The target is an ATP-binding protein from Actinomycetota, and the binder is a nanobody; each chain is numbered sequentially from its first residue.

Target sequence: MAEAALQSAEPGVAPNGPVQLCVPPEPSMSRVARLAASGLASLAGCTVDEIEDIKIAVSEVLIALIEHGEGGRIDLEFDLARPGTVAGPHGAAFVVRGRSPVTSFALDHPDLLLCRTVLEGVCTSAEIGTVEGHAQIVAVVAMAEPN
Starting nanobody, the first template: QVQLQESGGGLVQAGGSLRLSCAASERTEDLQLIGWFRQGPGKEREFAAAISAAGDRTYYADSVKGRFTISRDNDKNTVYLQMNSLKPDDTAVYYCAALTYDDSGTLTNPLFKRYWGQGTQVTVSS

Backbone model:
Amino acid sequence: MAEAALQSAEPGVAPNGPVQLCVPPEPSMSRVARLAASGLASLAGCTVDEIEDIKIAVSEVLIALIEHGEGGRIDLEFDLARPGTVAGPHGAAFVVRGRSPVTSFALDHPDLLLCRTVLEGVCTSAEIGTVEGHAQIVAVVAMAEPN
Amino acid sequence: QVQLQESGGGLVQAGGSLRLSCAASERTEDLQLIGWFRQGPGKEREFAAAISAAGDRTYYADSVKGRFTISRDNDKNTVYLQMNSLKPDDTAVYYCAALTYDDSGTLTNPLFKRYWGQGTQVTVSS
Repeated sequence: MAEAALQSAEPGVAPNGPVQLCVPPEPSMSRVARLAASGLASLAGCTVDEIEDIKIAVSEVLIALIEHGEGGRIDLEFDLARPGTVAGPHGAAFVVRGRSPVTSFALDHPDLLLCRTVLEGVCTSAEIGTVEGHAQIVAVVAMAEPN
Repeated sequence: QVQLQESGGGLVQAGGSLRLSCAASERTEDLQLIGWFRQGPGKEREFAAAISAAGDRTYYADSVKGRFTISRDNDKNTVYLQMNSLKPDDTAVYYCAALTYDDSGTLTNPLFKRYWGQGTQVTVSS
């Protein structure tokens, strides 16, 4: 792998597994999360417009968990789902998943409803819920395919 | 602080057209995303349309594709939503919204922020 990359002028290859980032529940971490996600998206060959969508999605996910979670650390996961893989049976997509420990997560809160609608506007799909004692938000940004 | 002011709502018959305006207190090119959300009677607020800061990308909900067109006038710091072939199901309060962040690191408050207007009513009669 490394030797092939050194023999080629091609850009780096995105990892096949999810990239994980754990941050304190501080709004300033949205910039850290955007930088990490944009770097991975660039390696995956996302367009500039797709990277902007991903940066919005990452920010929405993180801020919602900070404002409506319970002050725990936030686990972010960036996963590149490719066609025909276990992670991406639906075609190429960039997946953002955020999790934070909670005893409850008020899914009917107006701010969380707005978070969902923003994510649905700029992403292919979004889910917000509670999974095994964690608040979880998942946003999927489809990557453009050549015609 | 971004302030958003909607105008152009009103009553229109089905099949008609209406143009909404959203004037922003900041240059629209400096907003990462600006656009429109709507909330019909008894429904959740839903995305309708948006335009990116670069102006090259527009976003449309499936329910409005082909009927609504979003555009921007840089000289007026205004975003427009042209709504054609209106249906009674398009009846809603339409909210202008903007999303901003600063990745430059030169500002003291580099937060992700959402801004909303007060809304303008669109009513489509059958």

Every structure and every effect described here is computed, read from a model's predicted interface, and no experiment has confirmed any of it.

What happens when leucine 33 to isoleucine, in CDR1, is combined with aspartate 102 to tyrosine, in CDR3? The mutant is predicted to destabilize the complex strongly, so the template stays. Ile33 still packs on the target's Ile56, as Leu33 does. Asp102 only grazes the target's Arg31 and Arg34, while Tyr102 gains a backbone hydrogen bond to Arg34. The binder's Leu111 trades Pro27 for Arg31. These contacts don't explain so large a loss.

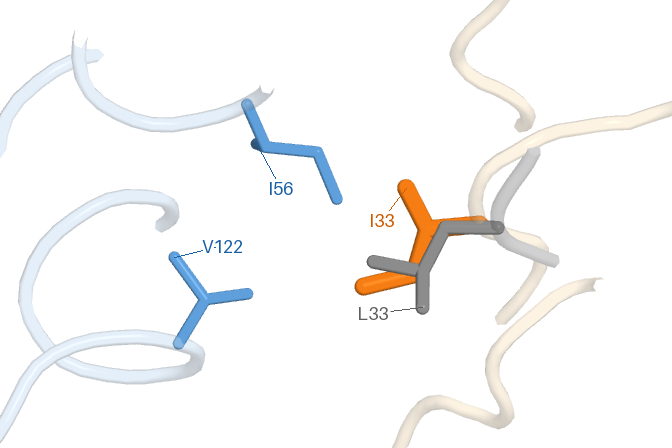
Leucine 33 to isoleucine, with the old side chain gray, the new one orange and the target's Ile56 and Val122 blue. Only one of the repeated predictions is pictured each time, with dashes for its possible hydrogen bonds; only those that persist from model to model count as bonds in the text.

How does the template respond to arginine 57 to lysine, in CDR2, together with aspartate 103 to alanine, in CDR3? Predicted affinity is far lower, and the template is kept. Arg57 packs on the target's Asp49 and forms a salt bridge with Asp53; Asp103 forms salt bridges with Arg34 and Lys55. The model places neither new residue with confidence. Alanine carries no charge to offer Arg34 and Lys55, which probably matters here.

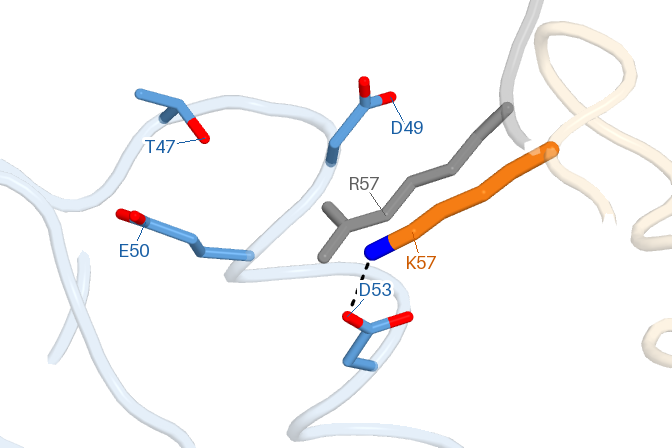
Arginine 57 to lysine, near the target's Asp49 and Asp53.

What if leucine 33 becomes glycine while leucine 99, in CDR3, becomes phenylalanine? This mutant ranks far worse, and the template is unchanged. Leu33 packs on the target's Ile56, and Leu99 lightly touches Ile56, Glu60 and Val118. In the mutant, the binding mode is no longer predicted reliably. Glycine has no side chain to cover Ile56, a likely part of the problem, though the larger Phe99 may contribute.

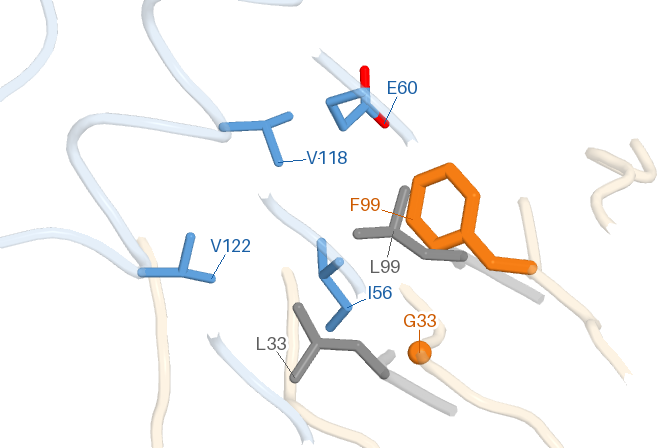
Leucine 99 to phenylalanine and leucine 33 to glycine, near the target's Ile56, Glu60, Val118 and Val122.

Consider two CDR3 mutations: aspartate 103 to asparagine and arginine 114 to valine. What is their joint effect? The mutant is expected to reduce affinity greatly, so the template remains. Asp103 pairs with the target's Arg34 and Lys55, and Arg114 with Glu60. Both replacements are uncharged, so neither can form a salt bridge, and the model finds no dependable placement for them. Which loss weighs more cannot be told.

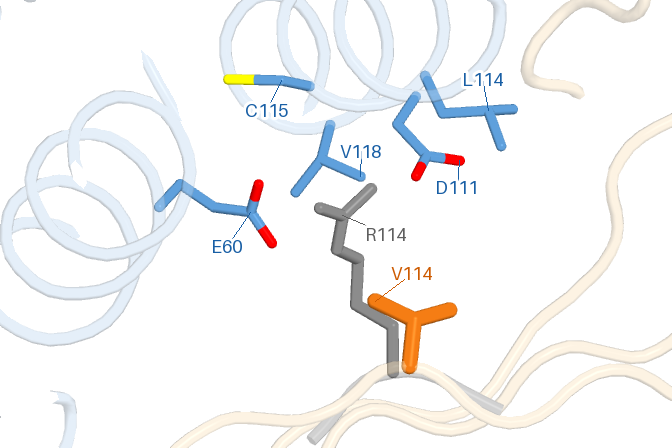
Arginine 114 to valine, near the target's Glu60, Leu114 and Val118.

What does aspartate 103 to lysine do alongside leucine 111 to phenylalanine, also in CDR3? It is predicted to destabilize the complex severely, and the template holds. Asp103's salt bridges with the target's Arg34 and Lys55 and Leu111's packing on Pro27 both lack a trustworthy replacement. Lysine puts a positive charge where the target is already positive, so repulsion is a plausible cause.

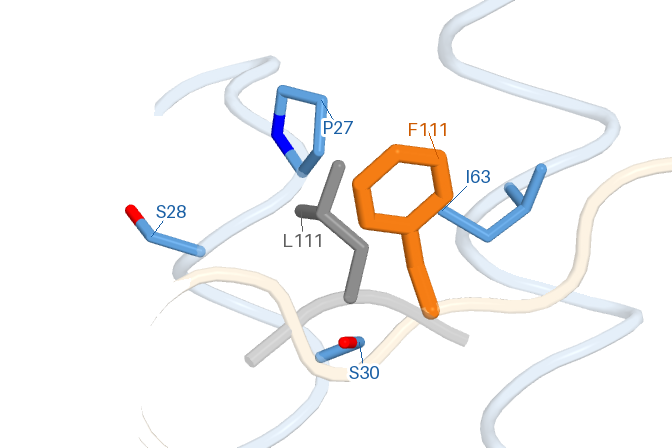
Leucine 111 to phenylalanine, near the target's Pro27, Ser28, Ser30 and Ile63.

Does aspartate 103 to glutamate, paired with arginine 114 to phenylalanine, change the ranking? The mutant ranks far worse, leaving the template in place. Glu103 keeps the negative charge but is longer than Asp103, which bridges the target's Arg34 and Lys55. Phe114 cannot replace Arg114's salt bridge with Glu60. Confidence in the pose is lost, and either mutation could be responsible.

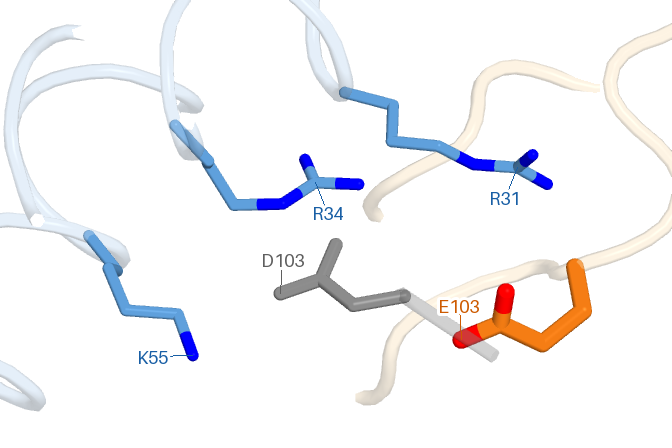
Aspartate 103 to glutamate, with the mutant laid onto the earlier design's pose, near the target's Arg31, Arg34 and Lys55.

What is the effect of serine 52 to arginine, in CDR2, with aspartate 102 to serine? The mutant is expected to enhance affinity, and both mutations enter the new template. Ser52 has no lasting contact, whereas Arg52 packs on the target's Asp49 and Glu52 and forms a salt bridge with Asp49. Ser102 makes a backbone hydrogen bond to Arg34, and Leu111 also reaches Ser28. Arginine's positive charge suits this acidic patch, a likely contribution, though the two mutations are not separated.

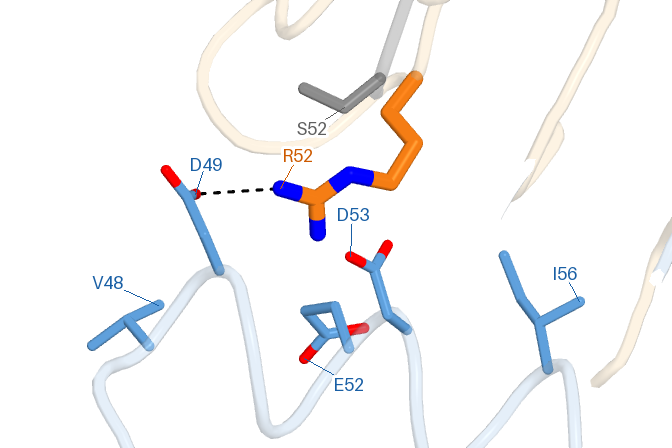
Serine 52 to arginine, near the target's Asp49, Glu52, Asp53 and Ile56.

With that template, what follows from leucine 33 to valine and tyrosine 101 to histidine, the latter in CDR3? Predicted affinity is much lower, so the template stays. Val33 packs on the target's Ile56, which Leu33 now only brushes. Tyr101 packs on Arg34 and Lys55 and hydrogen-bonds to Glu52; His101 keeps Arg34 but turns to Ser59 for its packing and hydrogen bond. Arg114 gains a salt bridge with Glu67, yet Leu111 leaves Pro27. Losing the Glu52 bond may be part of the cost.

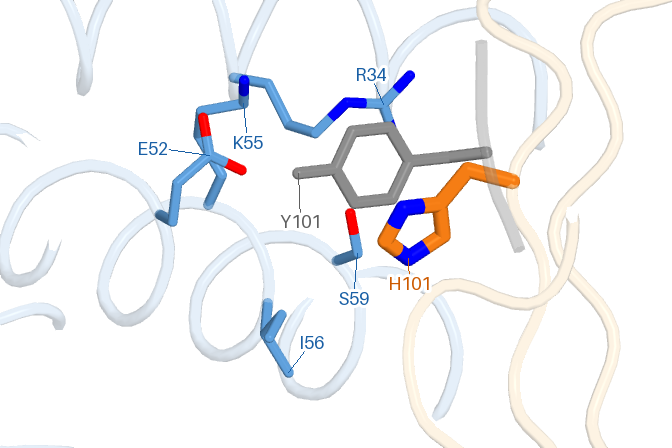
Tyrosine 101 to histidine, near the target's Arg34, Glu52, Lys55, Ile56 and Ser59.

What do serine 102 to asparagine and leucine 111 to valine do together? Predicted affinity is about the same, and neither mutation is carried forward. Ser102's backbone hydrogen bond to the target's Arg34 disappears, but Val111 gains one to the same residue while still packing on Pro27 and Ser28. Leu107 also packs on Arg31. One backbone bond may simply stand in for the other.

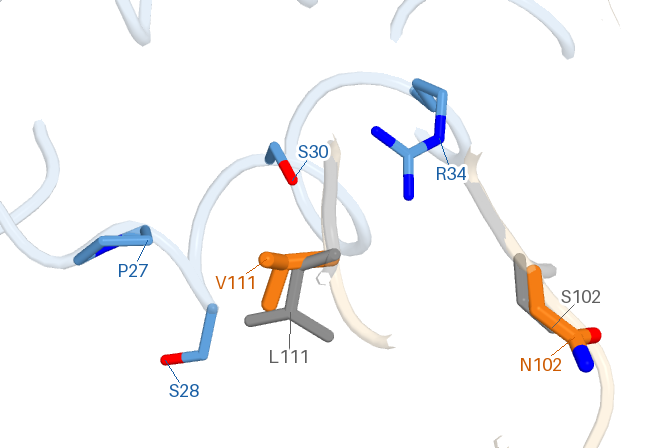
Leucine 111 to valine and serine 102 to asparagine, near the target's Pro27, Ser28, Ser30 and Arg34.

What if arginine 52 becomes threonine and serine 102 becomes aspartate? The mutant ranks worse, so the template is retained. Thr52 makes no stable contact, losing Arg52's packing on the target's Asp49 and Glu52 and its salt bridge with Asp49. Asp102 only skims Arg31 and Arg34, without Ser102's backbone bond to Arg34. Threonine's lack of charge probably contributes.

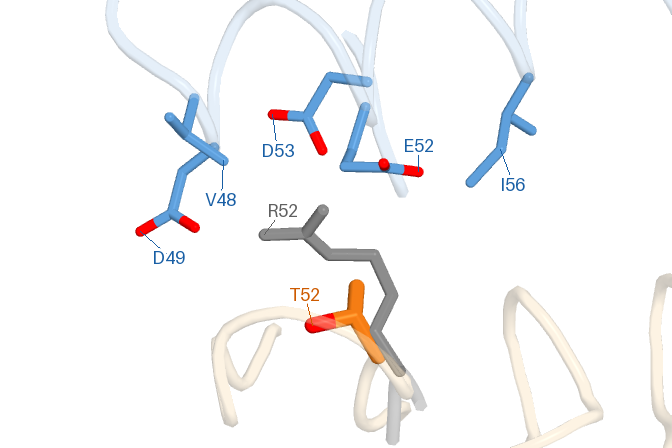
Arginine 52 to threonine, near the target's Asp49, Glu52, Asp53 and Ile56.

How does aspartate 103 to asparagine fare when combined with arginine 114 to proline? It is expected to reduce affinity, and the template stands. Asp103's backbone hydrogen bond to the target's Arg31 and salt bridges with Arg34 and Lys55 vanish, as does Arg114's salt bridge with Glu60. The whole pose shifts, and Tyr101 loses its hydrogen bond to Glu52. Removing two charged partners at once plausibly loosens the fit.

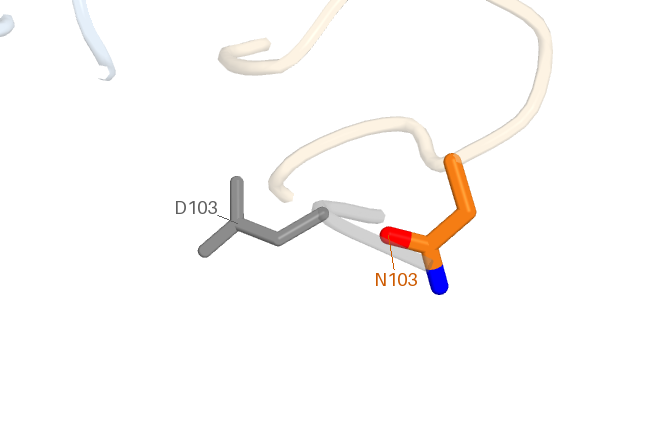
Aspartate 103 to asparagine, with the old binder laid onto the new pose and no target residue close enough to be drawn.

What is the result of glutamine 32 to asparagine, in CDR1, with glycine 55 to serine, in CDR2? The mutant is predicted to stabilize the complex, and both mutations join the template. Neither original residue has a steady contact. Ser55 hydrogen-bonds to the target's Asp49, while Asn32 barely reaches Glu52. Leu99 and Tyr101 now pack on Ile56, and Asp103 on Leu35, although Arg52 stops packing on Asp49. Serine's polar side chain likely helps, but the pair is untested apart.

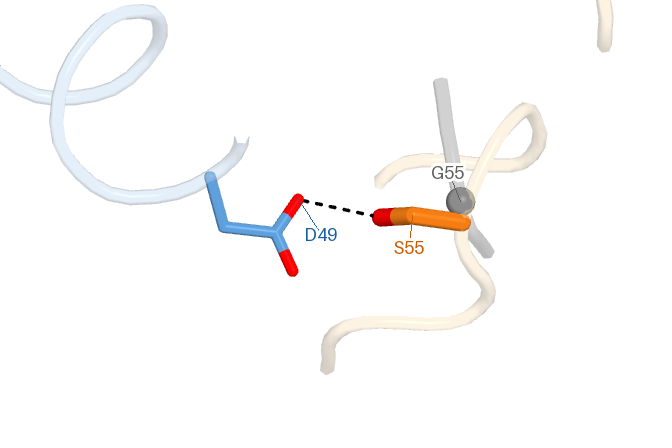
Glycine 55 to serine, near the target's Asp49.

Now take glutamate 29 to serine, in CDR1, with threonine 100 to valine, in CDR3. Does the ranking move? It stays about level, and the template is unchanged. None of these residues, old or new, holds a steady contact with the target, which fits the neutral result. Leu111 additionally packs on the target's Arg31.

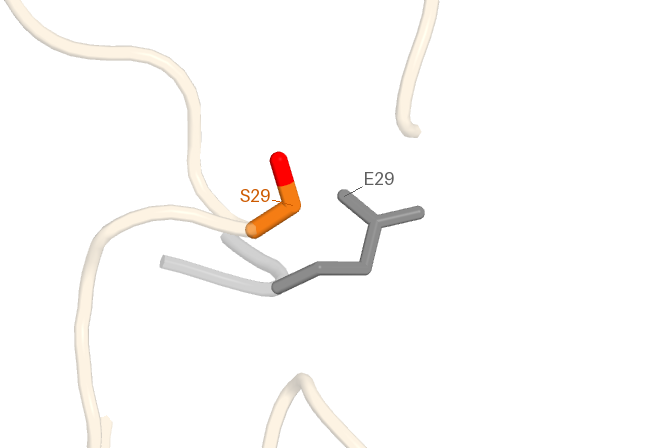
Glutamate 29 to serine, with no target residue close enough to be drawn.

What happens with arginine 52 to lysine and tyrosine 101 to tryptophan? The complex is predicted to be strongly destabilized, so the template remains. Lys52 keeps the salt bridges with the target's Asp49 and Asp53 and hydrogen-bonds to Asp49's backbone, but gives up packing on Glu52. Trp101 still packs on Arg34, Lys55 and Ile56, yet the hydrogen bond to Glu52 is gone, as is Ser102's backbone bond to Arg34. Tryptophan lacks tyrosine's hydroxyl, a probable factor.

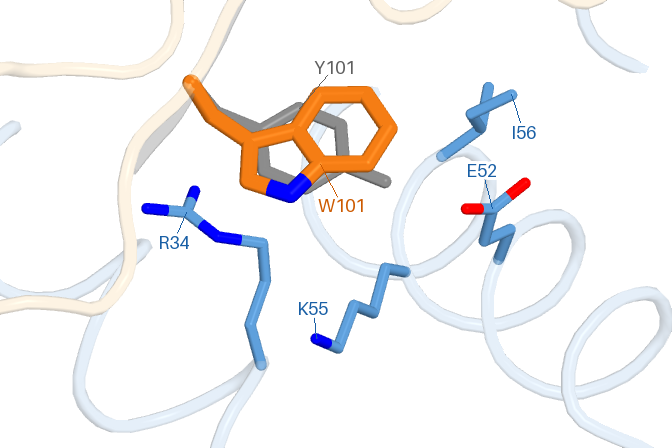
Tyrosine 101 to tryptophan, near the target's Arg34, Glu52, Lys55 and Ile56.

Does arginine 57 to lysine, combined this time with asparagine 109 to isoleucine in CDR3, alter affinity? Essentially no change is predicted, and the template is kept. Lys57 preserves Arg57's packing on the target's Asp49 and salt bridge with Asp53, probably because it shares the positive charge. Asn109's faint touch on Arg31 is lost, and Asp103 no longer packs on Leu35, while Leu111 packs on Arg31.

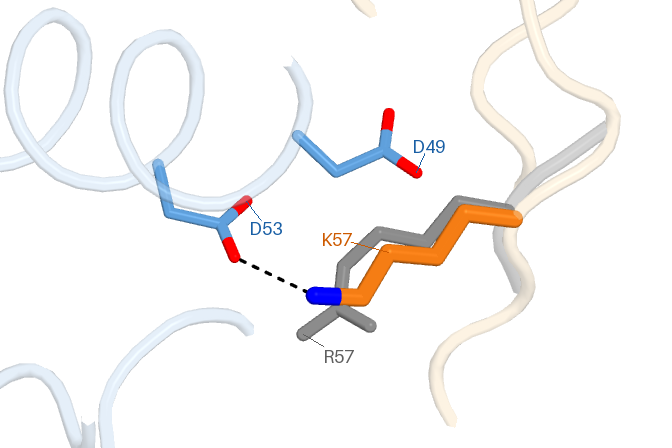
Arginine 57 to lysine, near the target's Asp49 and Asp53.

What do serine 102 to glutamate and phenylalanine 112 to arginine, both in CDR3, do? Predicted affinity is far lower, and the template stays. Arg112 gains salt bridges with the target's Glu60, Glu67 and Asp111, but Phe112's packing on Ser59 goes. Glu102 loses Ser102's backbone bonds to Arg31 and Arg34. Tyr101 swaps its Glu52 hydrogen bond for one to Glu60, and Leu99 leaves Ile56. The new charge pairs apparently don't repay these losses.

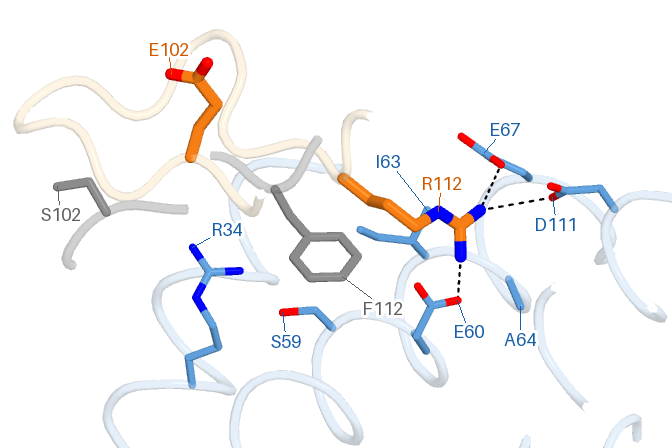
Phenylalanine 112 to arginine and serine 102 to glutamate, near the target's Arg34, Ser59, Glu60, Glu67 and Asp111.

And glycine 105 to proline with leucine 111 to aspartate, again in CDR3? The mutant ranks about equal, so the template is not replaced. Gly105's slight contact with the target's Arg31 is lost. Leu111 packs on Ser28 and makes a backbone hydrogen bond to Arg34; Asp111 instead packs on Arg31 and forms a salt bridge with Arg34. A negative charge suits Arg34, which may offset what is lost.

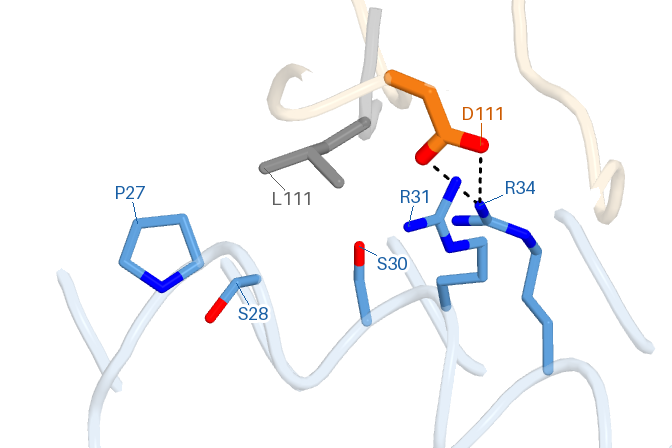
Leucine 111 to aspartate, near the target's Pro27, Ser28, Arg31 and Arg34.

The best design overall is therefore the last template, carrying Asn32, Arg52, Ser55 and Ser102; it is predicted to bind far better than the starting nanobody.

Final nanobody: QVQLQESGGGLVQAGGSLRLSCAASERTEDLNLIGWFRQGPGKEREFAAAIRAASDRTYYADSVKGRFTISRDNDKNTVYLQMNSLKPDDTAVYYCAALTYSDSGTLTNPLFKRYWGQGTQVTVSS

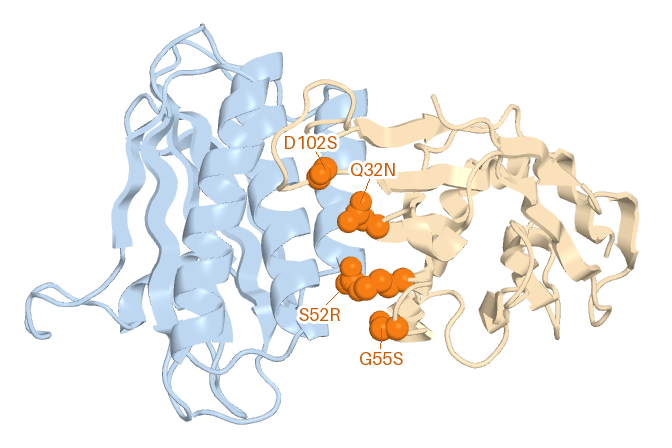
The whole final complex, target pale blue and binder pale orange, with the side chains that differ from the start as orange spheres.

What does this target want from a binder? The predictions favor matching its charges. Its acidic patch, Asp49, Glu52 and Asp53, suits positive side chains at binder positions 52 and 57, with a small polar serine at 55. Lysine at 57 looks acceptable in the later template. Its basic patch, Arg31, Arg34 and Lys55, suits aspartate at 103: alanine, asparagine, lysine and glutamate all rank worse there, though always beside a second mutation. Arg114, facing Glu60, looks worth keeping with similar doubt, since it was only ever changed together with 103.

Between the patches, the predictions favor tyrosine at 101, which both packs and hydrogen-bonds to Glu52, and leucine at 33, near Ile56. Every substitution at either position ranks far worse, but none was tried alone. Phe112 also seems better left as a packing residue than made charged. At 102, serine suits best so far, asparagine is tolerated, and the acidic residues appear in lower-ranking mutants. Position 111 is more forgiving, accepting valine or aspartate. Above all, the predictions advise against removing or reversing the charge at 103, or trading Tyr101's hydrogen bond for bulk alone.